Designing a minibinder for a Chloroflexota phosphatase

A methionine sits on a surface helix of our target, a HAD family phosphatase from a Chloroflexota bacterium, with prolines and charged residues for neighbours.

Target sequence: MPKGAVIFDMDGVITDSEPLYGQAVNVVLHGLGHHMSDEDHAAIMGSSIDYTWEWVIKRYNLHGDVAHWKREYDKAVVDLLSANVEPAPGLYALLDRLETAKCKIGLATSSQLNWVEAVLKRLKVDGRFKAIASTEMVREAKPAPDLYLLAARKLDAPPKECVAIEDTPRGIMSAKAAGMTTIAVRTPSTAHMDISQADHVIDSLDKFDLRWLKD

Starting minibinder, with 66 residues and two helices: SDFKWPKNYFDILLEYFKSQFKRLLEALKGKSPEERRKIAKEYFEYYNKFLEAMMENFLERLEKEQ

Computed backbone of the complex, before any changes:
Amino acid sequence: MPKGAVIFDMDGVITDSEPLYGQAVNVVLHGLGHHMSDEDHAAIMGSSIDYTWEWVIKRYNLHGDVAHWKREYDKAVVDLLSANVEPAPGLYALLDRLETAKCKIGLATSSQLNWVEAVLKRLKVDGRFKAIASTEMVREAKPAPDLYLLAARKLDAPPKECVAIEDTPRGIMSAKAAGMTTIAVRTPSTAHMDISQADHVIDSLDKFDLRWLKD
Amino acid sequence: SDFKWPKNYFDILLEYFKSQFKRLLEALKGKSPEERRKIAKEYFEYYNKFLEAMMENFLERLEKEQ
């Protein structure tokens, strides 16, 4: 059976969004008259949203609970994504090539749906991903396979007939656990990470080889 | 043999398993003994399938490295 589906991760794959998530913390704190030092940024880099806001509340002696500050953060994230994301190199060309090949296109992301919608709208690709699996739609986050399995189900594509594109070890583990051929793309934010578990490694989405869509 | 494990692989798994156990404990709160057994069984059945998939991928990698 030919591989008829490609499932993209969002963050670090279709756009380099990681700096904007950090900037959103700064937007919230700046509105309160606080300024994060480089050391404070380093302390929360890569942390979950819950841990981040628990830490920030304590560090800056903020009033309000984590739920309150997550809502403010969510607003800032949506604003920054809507105004600032740019496509990863080769994104549009790859989407065009996949569509010409009649390949199904999906998204499997640890980001929540409203963030996904902001990114896809900003990049003008909001109709091009026929299945979206976002963090609130599954019980288990990456490295569990749930996001990739959900995206494959929504595309009506067996996981063995899917190719996943990822940029992190956690995401590669997730796609491999789903039984998918996995392509790792190097991005500036994750260039230091060990992506050797992927079946193929590329430096840009331009280098995606359609021959990986086996017949 | 000289197989080298991808950096941080076990750390990622440990973080995941700690998260899974915490979520199981939350899911059991306020449940009857019968409900708790059902929830725990579903959790362990899911966990076993995930672990089997991870082990299969590890074995495939070993074969390629050999």

The structures and outcomes here are a model's predictions, plausible but never measured. Each round makes substitutions in the parent, the best design so far, and they carry forward only if the variant outranks it. Substitutions always belong to the binder, and residues numbered above 66 always belong to the target.

Problem 1. Determine whether predicted binding rises after Q20E/Y43N, one substitution in each helix. The starting design cannot be placed reliably on the target, so its contacts are unknown.

Solution. No, it falls. The variant gains a negative charge, loses an aromatic ring and still has no dependable pose to explain the decline.

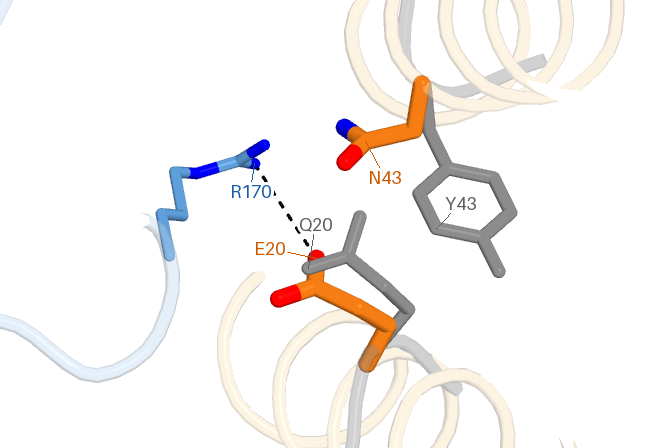
Q20E/Y43N near target Arg170, with the old binder laid onto the new pose, old side chains in gray, new ones in orange and target residues in blue. In every panel, a dashed line is a polar contact in that particular model; the text follows the consensus of the predictions, so the two can differ.

Problem 2. Estimate whether E15D/R61Q improves, impairs, or maintains predicted binding. It shortens an acid in the first helix and removes a positive charge from the second.

Solution. It is expected to maintain binding. Placement remains uncertain, and the starting design stays the parent.

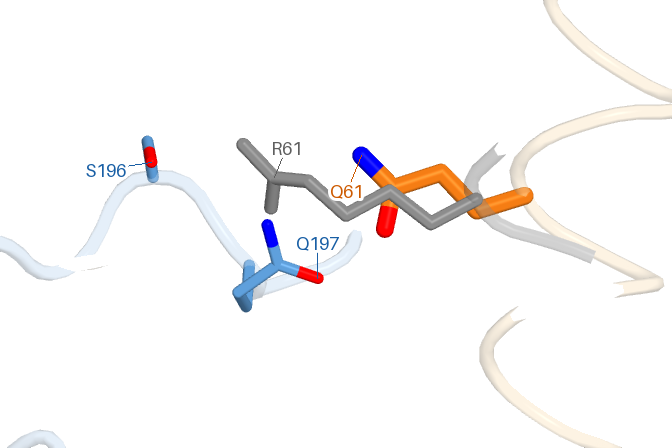
R61Q beside target Ser196 and Gln197.

Problem 3. Is modelled binding worse or better with P6A/I12V, which replaces a proline and trims a branched side chain in the first helix?

Solution. Neither; it is essentially unchanged. No trustworthy interface appears, and the pair is set aside.

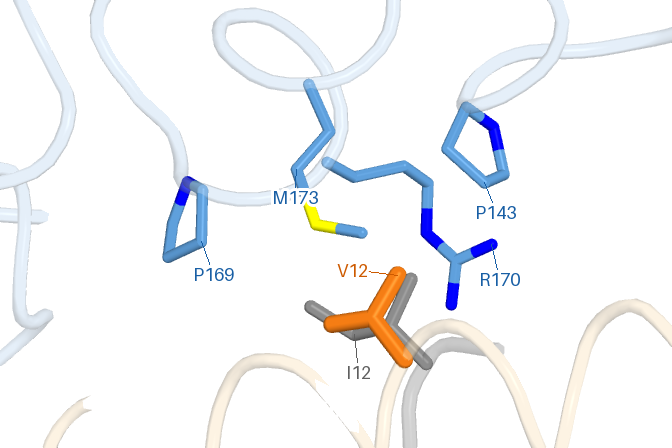
I12V with target Pro143, Pro169, Arg170 and Met173.

Problem 4. True or false: P6M/Y46F/A53N, which alters both helices, is predicted to bind less tightly than the parent.

Solution. True. Binder position 46 loses its hydroxyl, 53 turns polar and 6 grows, but without a settled pose the cause is unclear.

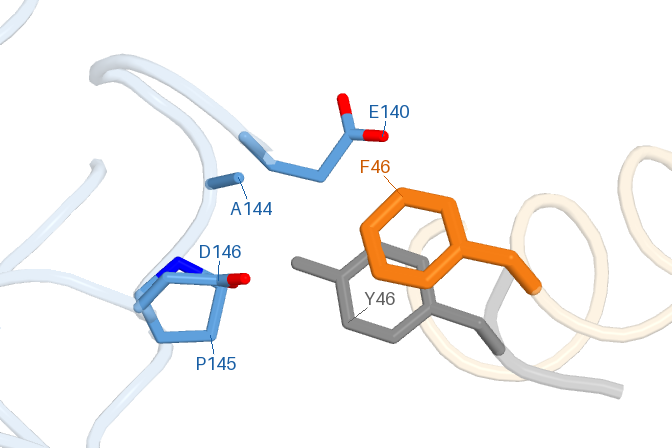
Y46F with target Glu140, Ala144, Pro145 and Asp146.

Problem 5. Determine whether computed binding rises after L13V/Y43E/K64N, which trims a leucine in the first helix and makes the second more negative.

Solution. No, it falls. Both variants lacking binder Tyr43 have fared worse, though neither isolates that change or yields reliable contacts.

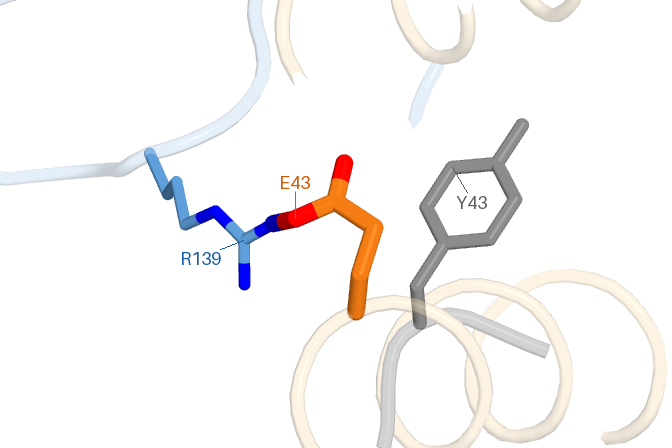
Y43E near target Arg139.

Problem 6. Estimate whether P6W/I12A improves, impairs, or maintains modelled binding. It adds bulk early in the first helix and removes some farther along.

Solution. It is predicted to impair binding. The pose is still too uncertain to supply a reason.

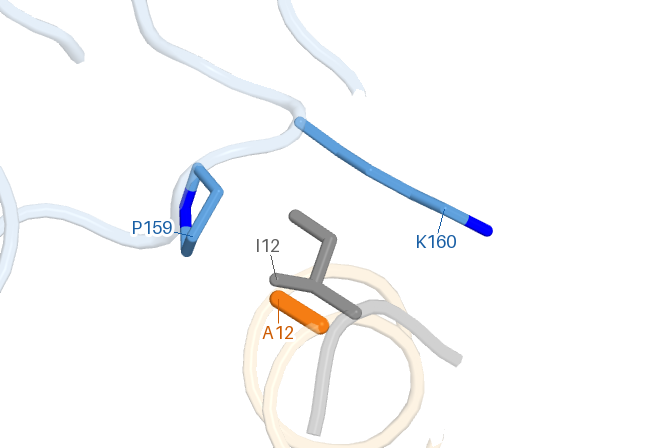
I12A near target Pro159 and Lys160, with the old binder laid onto the new pose.

Problem 7. Is predicted binding worse or better with N8T/R23K, both in the first helix?

Solution. Better, and this new parent has a credible pose. Binder Thr8 rests against target Pro169, while Lys23 forms a salt bridge with target Glu140. Threonine's methyl group may suit the nonpolar proline ring, but either substitution could be responsible.

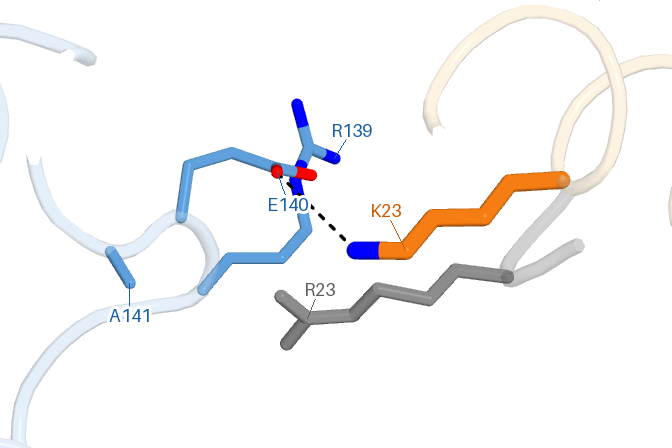
R23K with target Arg139, Glu140 and Ala141.

Problem 8. True or false: I12V/R37K is expected to bind less tightly than the parent. Binder Ile12 nestles among target Pro143, Pro169, Arg170 and Met173, while Arg37, in the second helix, makes no lasting contact.

Solution. True, and the pose becomes uncertain again. Losing a methyl group might loosen packing in this parent, but I12V was part of a neutral pair in round 3, and R37K could be to blame.

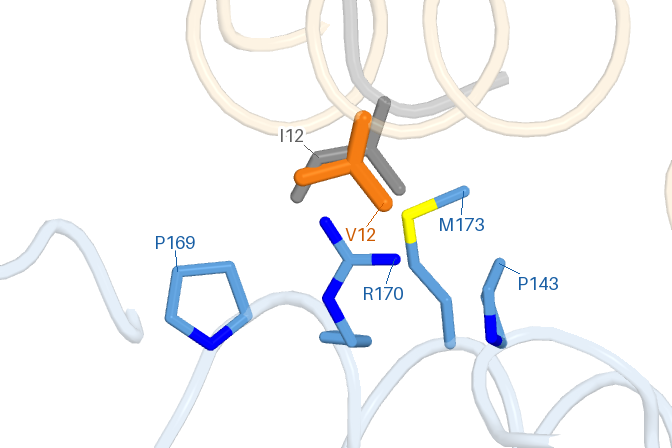
I12V among target Pro143, Pro169, Arg170 and Met173.

Problem 9. Determine whether modelled binding rises after E42D/M54V in the second helix. Binder Glu42 has no consistent target partner, while Met54 lies against target Met173 and Ala177.

Solution. Yes, it rises, and both substitutions carry forward. Asp42 forms a salt bridge with target Arg139. Val54 makes no stable contact, and binder Tyr9 loses its packing with target Pro169 and Ile172 and its hydrogen bond to the Asp194 backbone. The new charge pair may outweigh those losses.

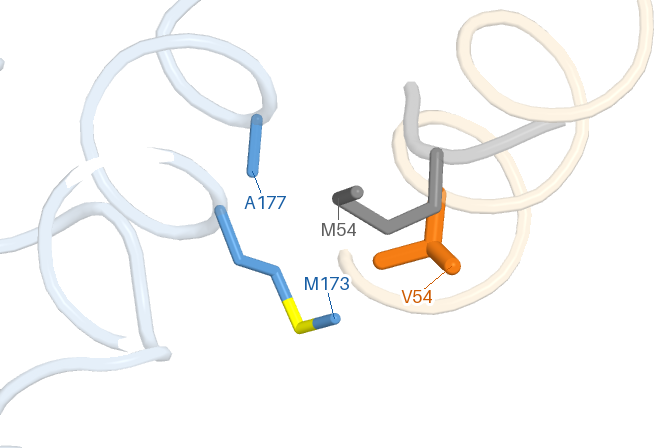
M54V beside target Met173 and Ala177.

Problem 10. Estimate whether K4S/Y9F/I12V, all in the first helix, improves, impairs, or maintains predicted binding. Binder Lys4 has no regular contact, Tyr9 touches target Met173 and Gln197, and Ile12 meets Pro143, Pro169, Arg170 and Met173.

Solution. Predicted binding improves, and the variant becomes the parent. Phe9 and Val12 keep the same partners, and Ser4 grazes target Asp194. Binder Thr8 now packs against Asp194 and hydrogen bonds to it, while Val54 gains contact with Met173 and Leu13 loses it. Smaller side chains may let the helix settle more comfortably. Valine at 12 is evidently acceptable in this setting.

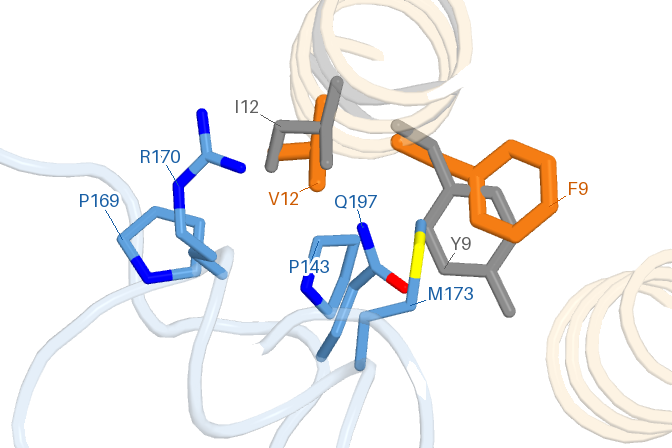
I12V and Y9F with target Pro143, Pro169, Arg170, Met173 and Gln197.

Problem 11. Is computed binding worse or better with S4V/F9M? Binder Ser4 brushes target Asp194, and Phe9 leans on Met173 and Gln197.

Solution. Far worse. Met9 keeps the same partners, but Val4 leaves Asp194. Binder Trp5 loses target Gln197, which Arg61 now touches, and Leu13 returns to Met173. A small polar residue probably suits the aspartate better, and flexible methionine may be a poor stand-in for a flat ring.

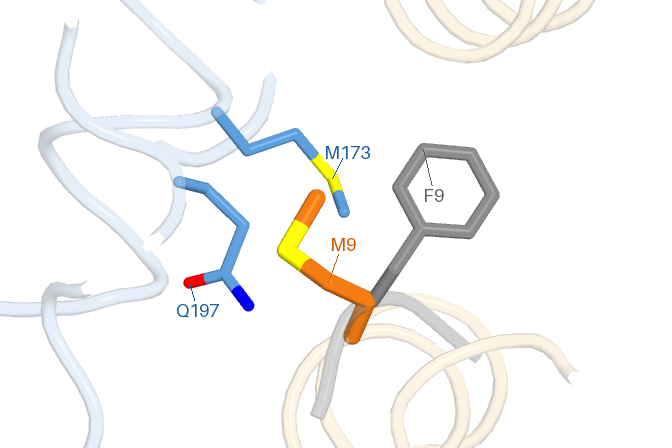
F9M beside target Met173 and Gln197.

Problem 12. True or false: D42L/F50Y is predicted to bind less tightly than the parent. In the second helix, Asp42 pairs with target Arg139, and Phe50 covers Pro143, Ala144, Pro145, Met173 and Ala177.

Solution. True, by a wide margin, and no reliable pose survives. Leucine cannot form the salt bridge, and tyrosine may push a hydroxyl into a nonpolar patch. Either could account for the drop.

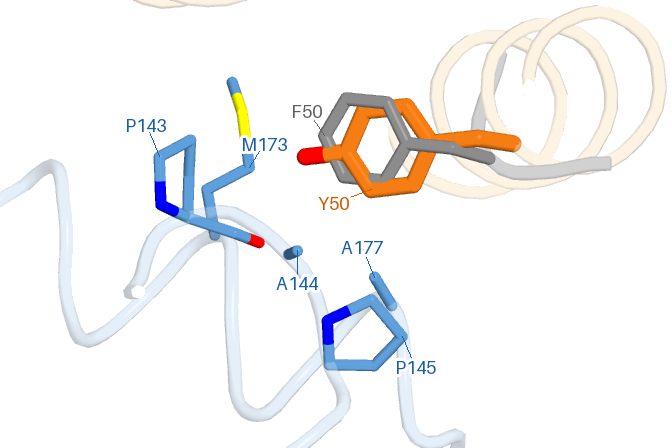
F50Y laid onto the parent's pose, with target Pro143, Ala144, Pro145, Met173 and Ala177.

Problem 13. Determine whether predicted binding rises after W5Y/D42E/Y46H. Binder Trp5 touches target Gln197, Asp42 pairs with Arg139, and Tyr46 lies against Glu140 and hydrogen bonds to Asp146.

Solution. No, it falls sharply, and placement becomes uncertain. The smaller rings may not reach their partners, and glutamate at 42 made no steady salt bridge earlier.

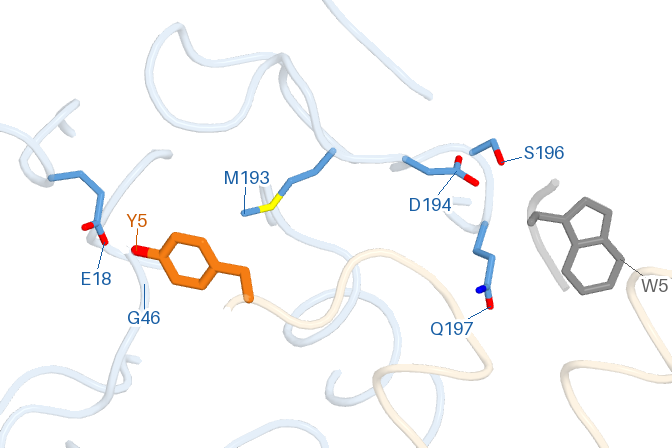
W5Y laid onto the parent's pose, with target residues including Met193, Asp194, Ser196 and Gln197.

Problem 14. Estimate whether F9R/V12K/Y16N improves, impairs, or maintains computed binding. Along the first helix, Phe9 and Val12 both touch target Met173 and its neighbours, while Tyr16 rests on Pro143 and Ala144.

Solution. It is expected to impair binding severely, leaving no convincing pose. Burying charges against methionine and proline is probably costly, especially near the target's positive Arg170, and asparagine offers little of tyrosine's packing surface.

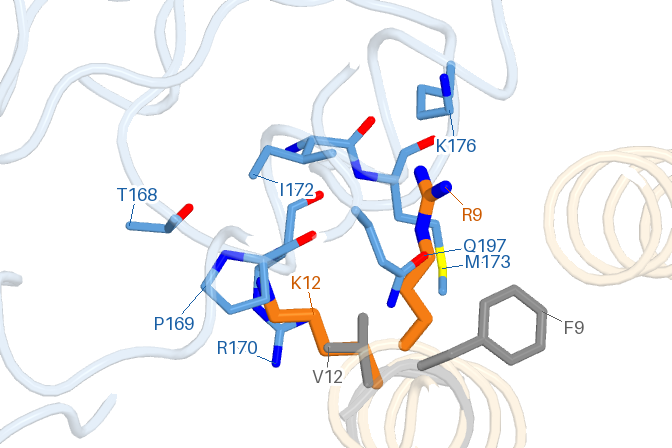
V12K and F9R laid onto the parent's pose, with target residues including Pro169, Arg170, Met173 and Lys176.

Problem 15. Is modelled binding worse or better with F9L/V12M/D42N? This changes the same two binder residues at target Met173, plus the acid paired with Arg139.

Solution. Much worse, again without a dependable pose. Positions 9 and 12 stay hydrophobic, so shape may matter too, although neutralizing Asp42 could also explain the result.

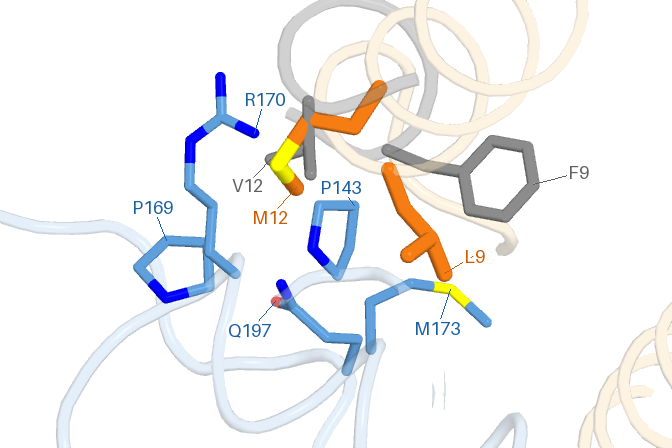
V12M and F9L with target Pro143, Pro169, Arg170, Met173 and Gln197.

Problem 16. True or false: P6A/R61Q is expected to bind less tightly than the parent. Binder Pro6 has no persistent contact, while Arg61 hydrogen bonds to the backbone of target Ser196.

Solution. False; it is predicted to bind more tightly and becomes the parent. Gln61 only skims Ser196 and Gln197, and binder Phe50 loses Ala177, so contacts do not explain the gain. Alanine may steady the first helix. Both substitutions appeared in neutral pairs earlier, suggesting that context matters.

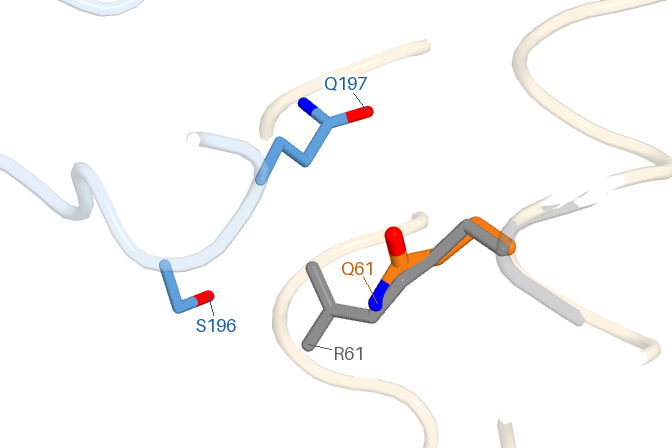
R61Q with target Ser196 and Gln197.

Problem 17. Determine whether computed binding rises after N57D/Q61V in the second helix. Binder Asn57 lies against target Lys176 and hydrogen bonds to its backbone, while Gln61 lightly touches Ser196 and Gln197.

Solution. No, it falls steeply, and the pose turns unreliable. An acid near lysine looks attractive, but aspartate cannot donate a hydrogen bond to a backbone carbonyl as asparagine can. That may be the cost, though valine's weaker preference for helices could contribute.

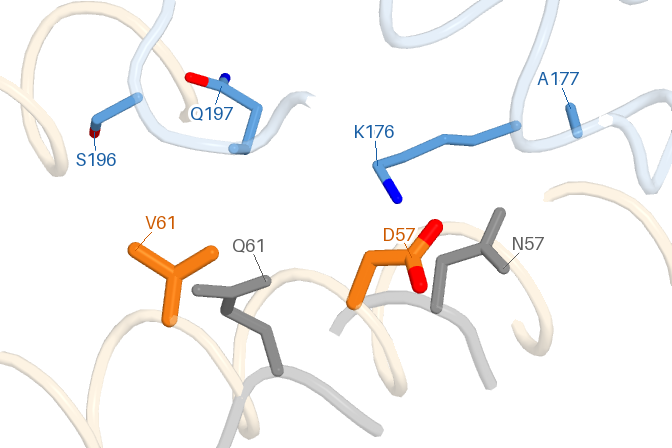
N57D/Q61V with target Lys176, Ala177, Ser196 and Gln197.

Problem 18. Estimate whether Y47Q/N48A improves, impairs, or maintains modelled binding. Neither of these second-helix residues is in regular contact with the target.

Solution. Modelled binding improves, and both substitutions are kept. The new residues also lack steady contacts, but binder Gln20 now packs against target Glu140, Phe50 against Ala177 and Gln61 against Gln197. The benefit is probably indirect, perhaps because glutamine and alanine favor a helix.

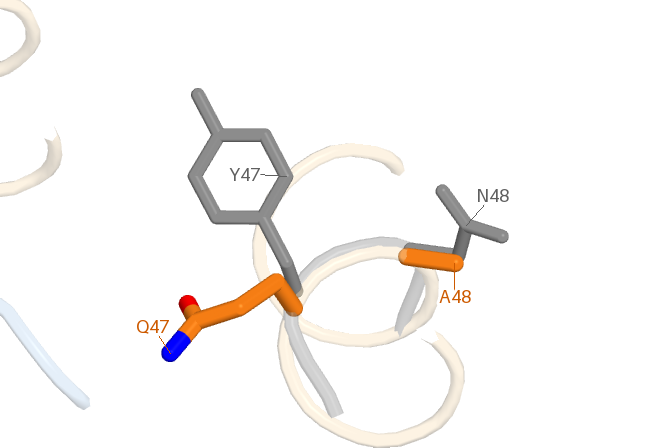
Y47Q/N48A, with no target residue close enough to be drawn.

The round 18 variant is the best design overall. It carries K4S/P6A/N8T/Y9F/I12V/R23K/E42D/Y47Q/N48A/M54V/R61Q, ranks far above the start and has a confidently predicted interface.

Final sequence: SDFSWAKTFFDVLLEYFKSQFKKLLEALKGKSPEERRKIAKDYFEYQAKFLEAVMENFLEQLEKEQ

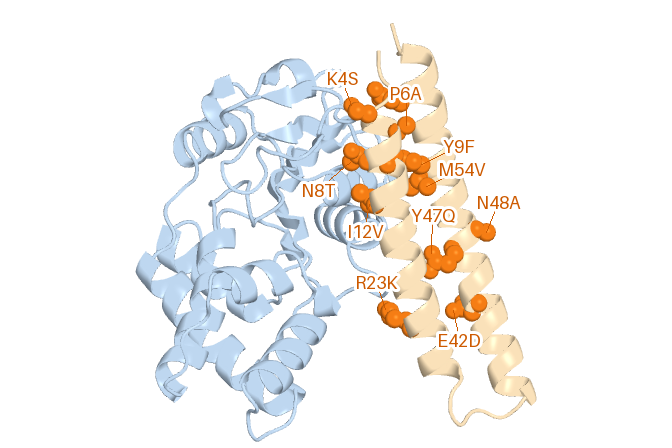
The whole final complex, with the target in pale blue, the binder in pale orange and side chains that differ from the start as orange spheres.

What does this target want? The predictions favor a closely fitted nonpolar centre over target Met173 and the nearby prolines and alanines. The binder supplies aromatic rings through Phe9, Tyr16 and Phe50, and compact side chains through Val12, Ala53 and Val54. At one edge, small hydroxyl-bearing Ser4 and Thr8 meet target Asp194, while Trp5 and Gln61 lie against Gln197.

Around that centre, the predictions favor complementary charges: binder Glu15 with target Arg170, Lys23 with Glu140, Asp42 with Arg139, and Lys64 with Asp199, although Lys64 also sits near the like-charged Lys176. Hydrogen bonds link binder Gln20 to target Glu140, Tyr46 to Asp146 and Asn57 to the Lys176 backbone. Helix-friendly residues away from the interface may help as well.

The predictions disfavor variants that put charges or new polar groups in the centre, replace the rings at binder positions 5 and 46 with smaller ones, remove the ring at 9, or give up Asp42 or Asn57. Because every round changes several residues together, each of these preferences remains an inference.